Side-chain substitutions in a minibinder against a Lar family protein

The starting design is a 72-residue minibinder with two helices and four strands. Its target is a Lar family restriction alleviation protein from Burkholderia gladioli.

Starting binder: MSEELAAALFRMVNRAPHALARDSDVGFMHNVRRTPDEVRLDVMLFDDDGGSVAFALRRRGDRYELIPLRLQ

Target: MSDKLTHLLPCPFCGCTKVPKRQGNGIGDYWLECFDCGASTRLREDGAGMEKDWNRRPSPAPAISESEDALLTAARRAIPALAHAAERNPVYQRDYEELSKAIEVAARKGEKS

Predicted complex (target, then binder):
């Protein structure tokens, strides 16, 4: 029984080694939340895969650059996930349209150089 | 320009961070930190190709910033 709990890695945001809290919205969705900083995984139906979400870590190579170009590159890589969210939930539709415009503006600046 | 991008990202994530990637194949973790002077959103995303992104978004008053995030 305890073997399941020992496979959870420390919180990726604060390093806390406590077992994260299982949280739910009362309608069958669950996620894990850090005891110390509150960092949360996404909602999962019946909690399926939330431990995998918790344990998923970036490659060690991405030390985040403080340069504007590196930050813009990181932001552009987030777009497919955000597009997917907007596709499934119309409440994000306007937000995603604004984001798409901001990305286009950034891309045009890159063409000038 | 980076402020416009930061503002757009902030608004989308902040709307409902727990539901943002519901039922998607993309991994998502987030953290919200609120003080009287600012709201900070830390974000970690993964795609199916094993790529990852991590960044933070900060709102102070009407100003927005996209800033680096170092994970543990």
């Amino acid at each position: 029984m305890s073997d399941k709990l020992t496979h959870l890695l420390p919180c990726p945001f604060c390093g806390c080694t406590k077992v994260p809290k299982r949280q739910g919205n009362g309608i069958g969705d669950y996620w894990l939340e850090c005891f110390d900083c509150g960092a949360s995984t996404r909602l999962r139906e019946d909690g399926a895969g939330m431990e995998k979400d918790w344990n998923r870590r970036p490659s060690p190579a991405p030390a985040i650059s403080e340069s504007e170009d590196a930050l813009l590159t990181a932001a552009r890589r987030a777009i497919p996930a955000l597009a997917h969210a907007a596709e499934r939930n119309p409440v994000y539709q306007r937000d995603y349209e604004e984001l798409s415009k901001a990305i286009e503006v950034a891309a045009r600046k890159g063409e000038k150089s | 320009m980076s402020e416009e991008l930061a503002a757009a990202l902030f608004r989308m994530v902040n709307r409902a961070p727990h539901a943002l990637a519901r039922d998607s194949d993309v991994g998502f973790m987030h953290n919200v930190r609120r003080t009287p002077d600012e709201v900070r959103l830390d974000v970690m995303l993964f795609d199916d190709d094993g790529g990852s992104v991590a960044f933070a978004l900060r709102r102070r008053g009407d100003r927005y910033e996209l800033i680096p995030l170092r994970l543990q």

All structures and outcomes described here come from computation, not from experiment.

The binder's first strand pairs with a target strand, the backbones of its F28 and H30 bonding to target R42 and S40. Between them, binder M29 lies against target P12, F13 and W54. The binder's first helix rests L5, A8 and L9 on a helical surface that includes target L72, L99 and I103.

The first candidate carries E4D and L69E. Binder E4, in the first helix, only grazes target A102, while loop residue L69 packs against target F13. Predicted affinity decreases relative to the starting design, which remains the parent, the best design so far. D4 still grazes A102, but E69 scarcely reaches F13. A carboxylate is probably a poor partner for that aromatic ring.

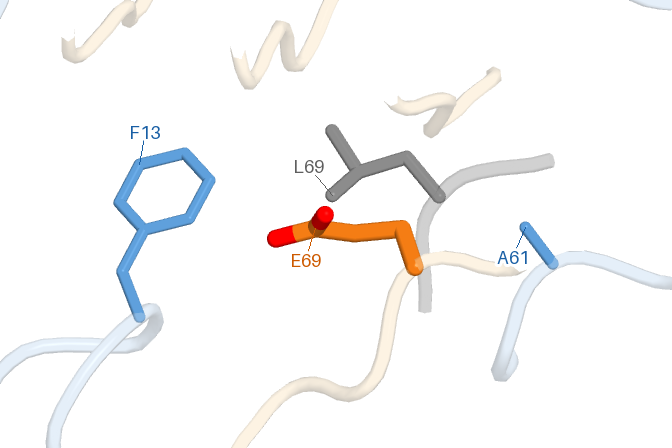
L69E beside target F13 and A61, with the old side chain gray, the new one orange and target residues blue. The close-ups each come from a single predicted structure, whose polar contacts are dashed; only those that persist from model to model count as bonds in the text.

The next candidate combines M12A in the first helix with V26I and F46Y in loops. M12 touches target L82, V26 meets target R42 and A81, and F46 lies along target R56 to P58. The substitutions leave the modelled hold much tighter, and this becomes the parent. A12 still touches L82, I26 additionally reaches target H84, and Y46 keeps R56 and P58. Isoleucine's extra carbon may improve the packing, though no single change can be credited.

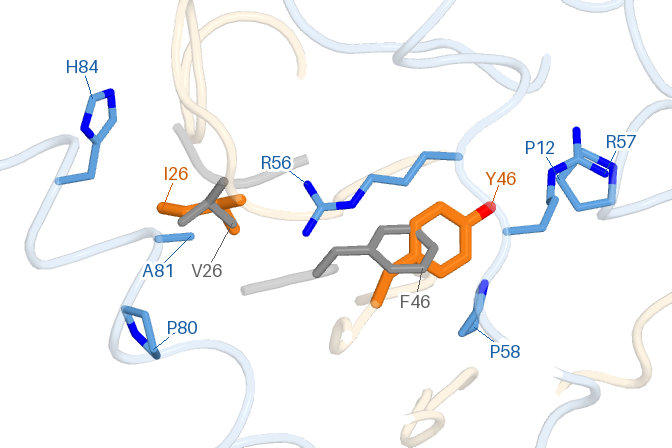
V26I and F46Y with target R56, P58, A81 and H84.

S24P and S52A follow. Loop residue S24 hydrogen-bonds to target R42 and R44 and touches H84, while S52, in the third strand, touches target P58. Against the parent, this variant's computed binding is judged far worse. A52 keeps its contact, but P24 merely brushes R42. Proline has neither a hydroxyl nor an amide hydrogen, which plausibly explains the lost bonds.

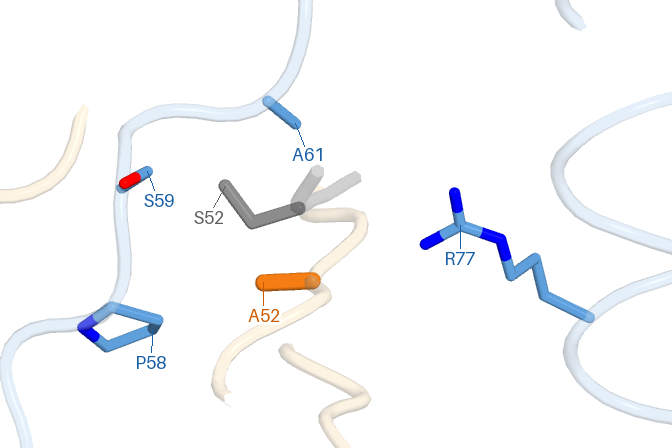
S52A near target P58, S59 and R77.

Another candidate pairs A12G with F28Y. Binder A12 rests on target L82, and F28 in this parent lightly touches target T41 and R42. Predicted affinity increases, and both substitutions pass into the new parent. The binder shifts, and G12 has no stable contact. Y28 pairs its backbone with R42 and packs against target D53 and R56, while binder R11 gains a salt bridge to target D95. A hydroxyl-bearing ring may suit the charged residues around position 28, although the glycine could also help the binder settle.

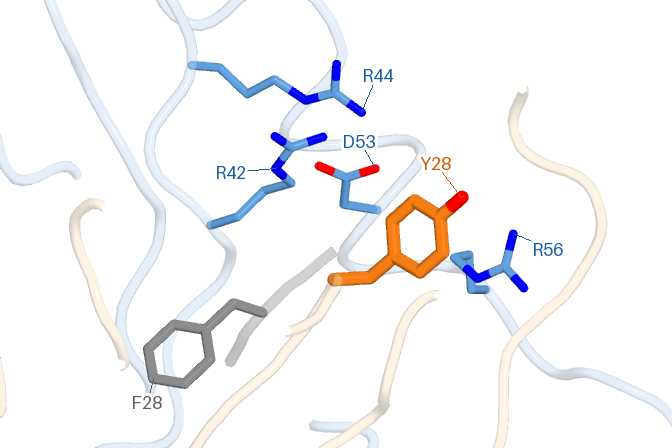
F28Y among target R42, R44, D53 and R56.

Next come S24W and L66D. S24 now only skims target A81, and L66, in the fourth strand, packs against target I64, S67 and E68. The pair leaves the predicted hold much looser than the parent's. In a shifted pose, the W24 backbone bonds to target R42 and D66 lies against target L71. Placing a charge beside leucine is a likely cost.

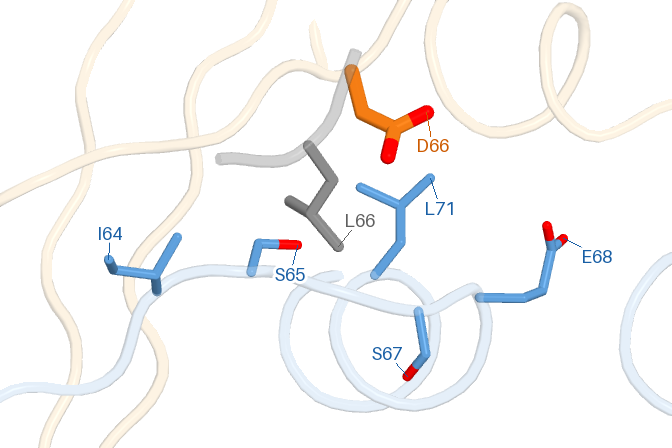
L66D with target I64, S67, E68 and L71.

L20I and R22N alter the second helix. L20 packs against target A78 and L82, while R22 lies on target W31 and shares a backbone bond with target L43. The variant's computed binding is judged worse. I20 just reaches target A81, and N22 keeps only glancing contact with W31 and L43. Neither replacement favors a helix as much as the original, and both seem to lack the necessary reach.

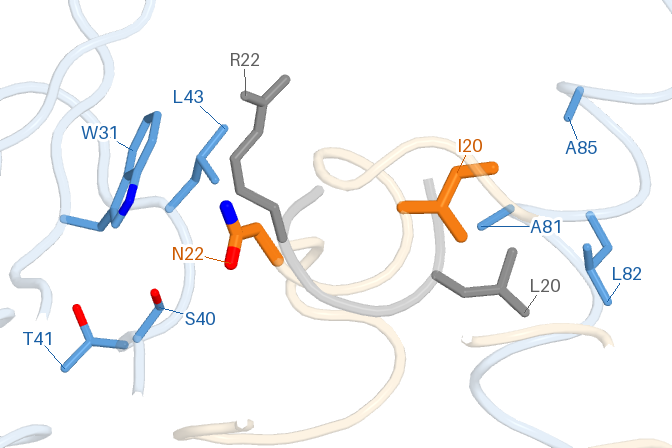
L20I and R22N with target W31, L43, A81 and L82.

G27F and L66H change a loop glycine that grazes target R42 and the leucine beside target I64. Predicted affinity decreases sharply. The binder moves, F27 adds no real packing, and H66 sits against target A70 and L71. Histidine, like aspartate, may be too polar to stand in for this leucine, though the loss of glycine's flexibility could also matter.

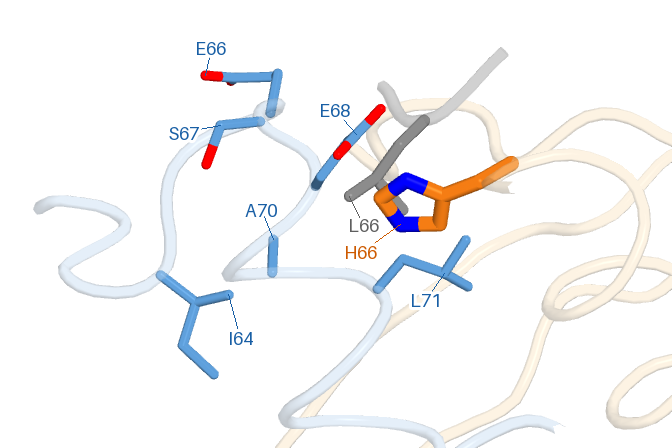
L66H near target I64, A70 and L71.

The following candidate carries D23E, R40Y and L69I. D23, in the second helix, touches target L43. R40, in the second strand, packs against target F13 and bonds to its backbone, and L69 skims target A61 and P62. The modelled hold becomes much looser. I69 reaches F13, but E23 and Y40 make no lasting contact, suggesting that the new packing cannot repay what they give up.

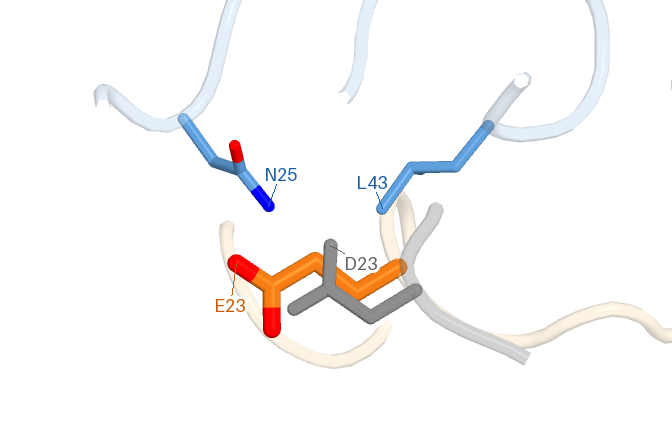
D23E near target N25 and L43.

E4I, A8L and Q72H are tested together. E4 grazes target A102 and K109, A8 touches target L99, and the terminal Q72 contacts target P12, C14 and G15. Computed binding is judged far worse than the parent's. I4 finds no partner, L8 adds target E98, and H72 keeps a backbone bond to P12 but loses its packing there. The pose changes, perhaps because the larger leucine displaces the first helix.

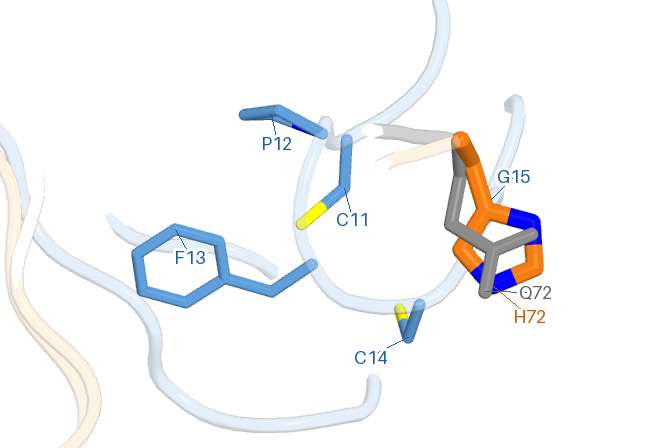
Q72H beside target P12, C14 and G15.

Y28F and Y46F remove two hydroxyl groups. Y28 lies against target D53 and R56, whereas Y46 only brushes target R77 in this parent. Predicted affinity decreases. The binder shifts, and F28 keeps its backbone bond to target R42 but leaves D53 and R56, while F46 packs along target R56 to P58. At least one hydroxyl therefore appears useful, and the contacts point toward position 28.

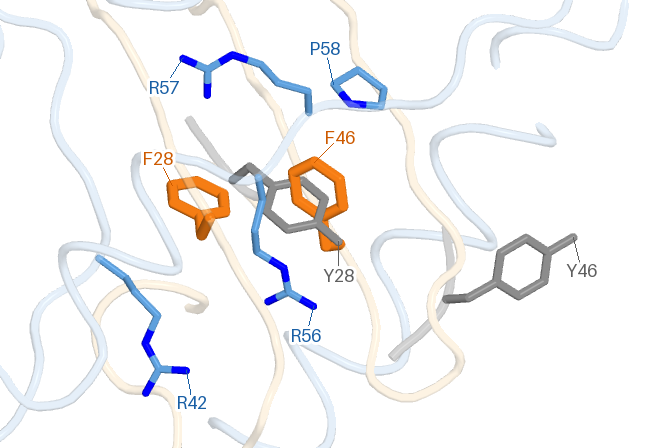
Y28F and Y46F with target R42, R56 and P58, the old binder overlaid on the new pose.

The next substitutions are M1N, A19V and R34W. The terminal M1 packs against target E68 and L71, helical A19 skims target A81 and A85, and loop residue R34 grazes target C37. They leave the expected hold much looser. In an altered pose, V19 packs against target A85 and Y92, but N1 and W34 have no steady partners. Losing methionine's nonpolar contact may unseat the start of the first helix.

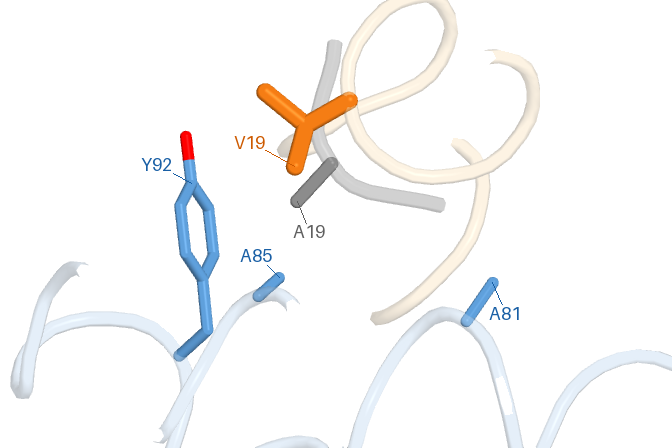
A19V with target A81, A85 and Y92.

D23E is now paired with V43I. D23 touches target L43, and V43, in the second strand, touches target T73 and A74. This variant is predicted to bind far worse. E23 leaves L43 for faint contact with target H84 and R88, and I43 loses the valine's contacts. Each substitution adds only one carbon, so one or both sites may have little room to spare.

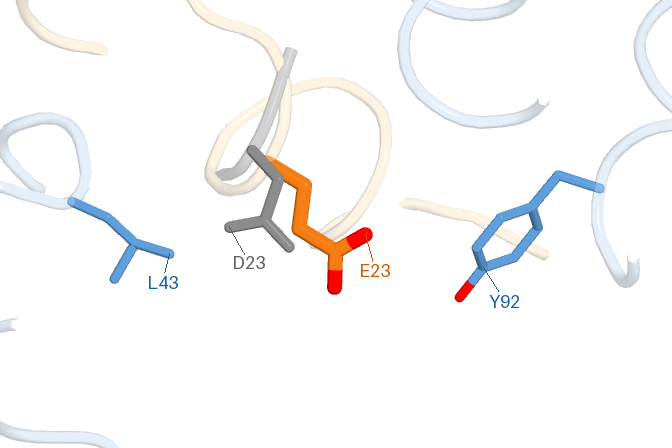
D23E with target L43 and Y92.

H30Y and R40Q alter the first two strands. H30 bonds to the backbone of target S40 through both its backbone and its side chain, and R40 engages target F13. Computed affinity falls steeply. The pose shifts, Y30 preserves the strand pairing but not the side-chain bond, and Q40 disengages. The likely cost is the loss of two side chains able to bond to the target's backbone.

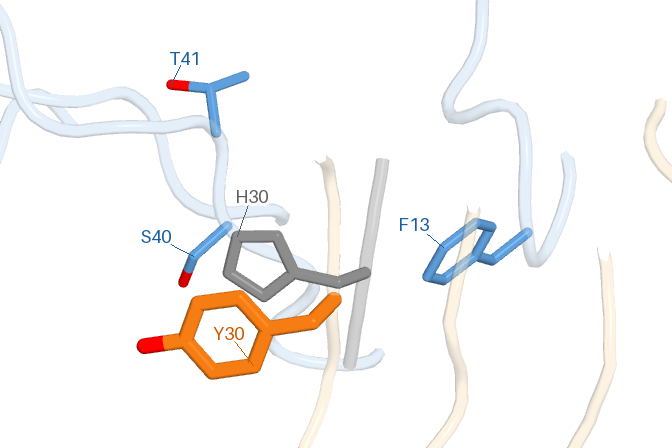
H30Y beside target F13, S40 and T41.

Another candidate combines Y28A, D47P and V53I. Y28 rests on target D53 and R56, loop residue D47 forms a salt bridge with target R77, and V53, in the third strand, touches target P62 and A70. The predicted hold is much looser. A28 retains only its backbone bond, and P47 cannot form the salt bridge. These losses probably outweigh the packing that I53 finds on target I64, T73, A74 and R77 as the binder moves.

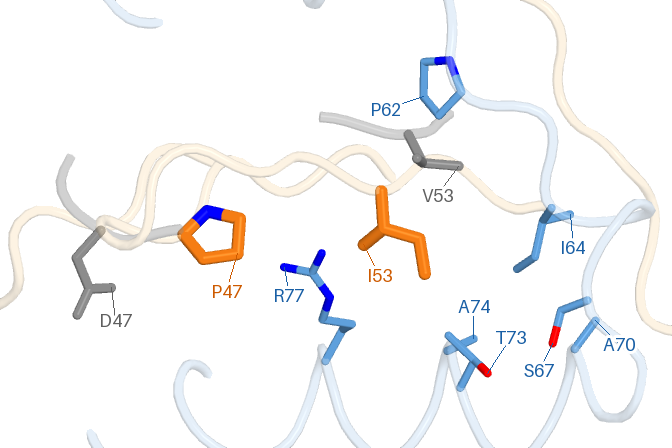
V53I and D47P with target P62, I64, A74 and R77.

M29L and N31G fall within the paired strand. M29 spans target P12, F13, A39 to T41 and W54, while N31 touches target F13 and A39 and bonds to the backbone of target C37. Modelled binding is judged far worse. The binder shifts, L29 misses P12 and W54, and G31 only grazes F13. Methionine's unbranched length seems to suit this site, and glycine both removes a hydrogen bond and may loosen the strand.

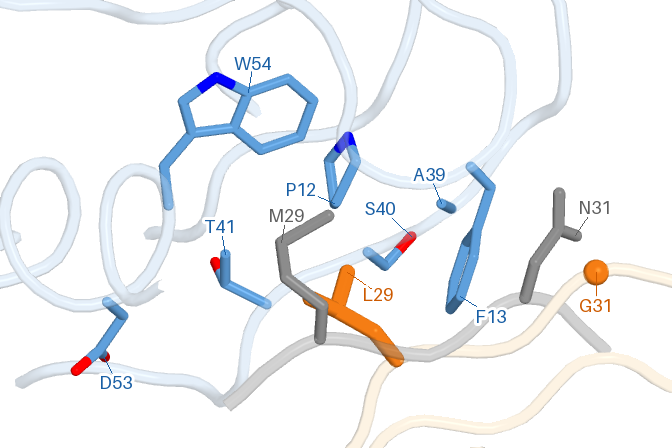
M29L and N31G with target P12, F13, A39 and W54.

L5Y, A6S and L66G come next. L5 nestles among target L71, L72, A75, A102, I103 and A106, A6 brushes target L71, and L66 covers target I64. Predicted affinity decreases greatly. In the resulting pose, Y5 keeps only L72, A102 and A106, while S6 and G66 scarcely touch L71. Tyrosine is probably too bulky for this hydrophobic hollow, and glycine offers nothing in place of L66.

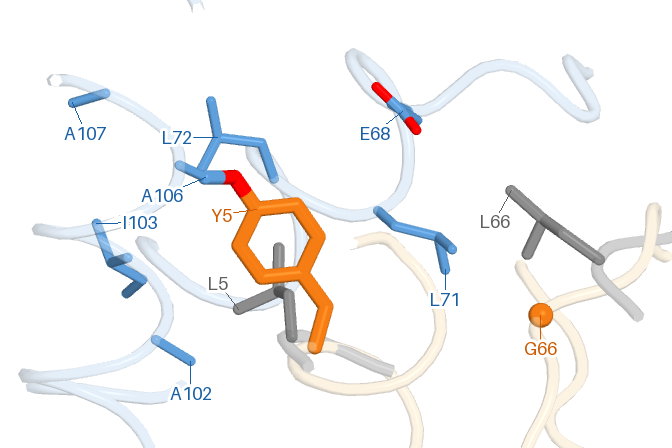
L5Y and L66G with target L71, L72, A102 and I103.

R11D, D23H and Y28F make up another candidate. R11 forms salt bridges with target D95 and E98, despite lying near target R94. D23 touches target L43, and Y28 touches target D53 and R56. The changes leave the modelled hold much looser. The binder shifts, D11 loses contact, H23 moves to target H84, and F28 packs against target R42 instead. Repulsion between D11 and the acidic target pair plausibly contributes.

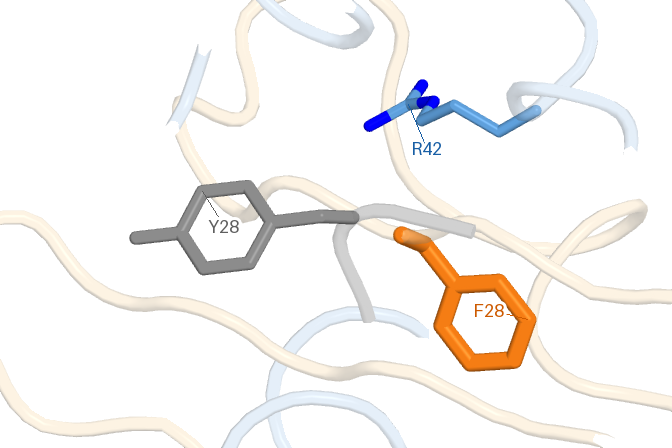
Y28F beside target R42, the old binder overlaid on the new pose.

L9P and H30T replace a first-helix leucine that lightly touches target residues including A75 and L99, and the histidine bonded to target S40. Computed binding is judged far worse. No reliable pose emerges, so contacts cannot explain the result, but proline may well disrupt the helix.

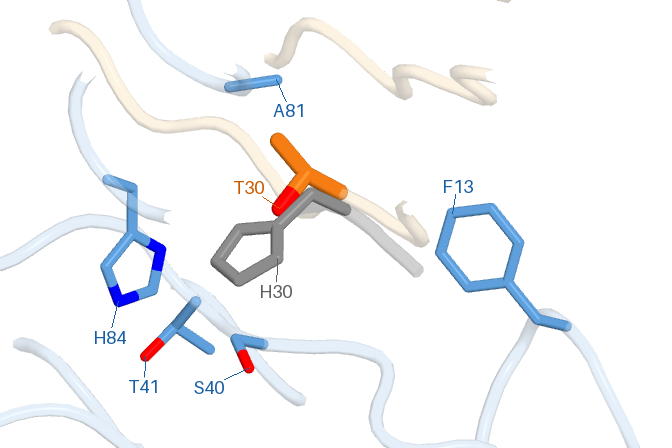
H30T with target F13, S40 and T41.

The best design overall carries M12G, V26I, F28Y and F46Y. It is predicted to bind far better than the starting design, and its interface is modelled with confidence.

Final binder: MSEELAAALFRGVNRAPHALARDSDIGYMHNVRRTPDEVRLDVMLYDDDGGSVAFALRRRGDRYELIPLRLQ

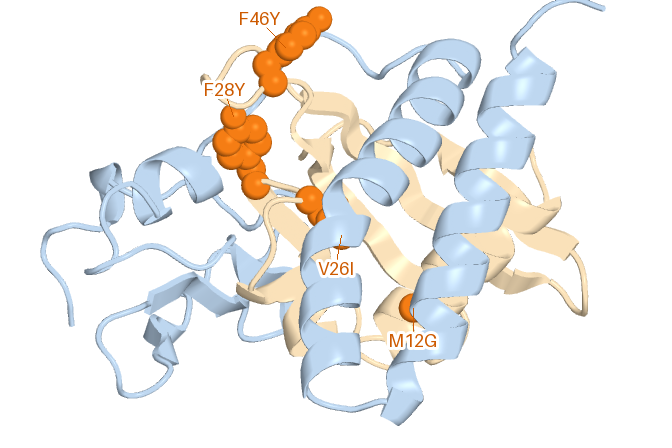
The final complex, with the target pale blue, the binder pale orange and side chains that differ from the start as orange spheres.

The predictions favor a binder that pairs a strand with target S40 to R42 and supports it with fitted side chains: tyrosine at 28 against target D53 and R56, methionine at 29 reaching target W54, and hydrogen-bonding residues at 30, 31 and 40. On the target's helices, they favor aliphatic side chains at binder positions 5, 20, 26, 43 and 66, and accept a very small residue at 12. They also favor complementary charges, with binder R11 facing target D95 and E98, and binder D47 facing target R77.

Because the substitutions come in groups, these individual preferences remain inferences. With that caution, the predictions argue against proline at binder positions 9, 24 and 47, larger side chains at 5 and 23, polar residues or glycine at 66, and replacements that give up hydrogen bonds to the target's backbone.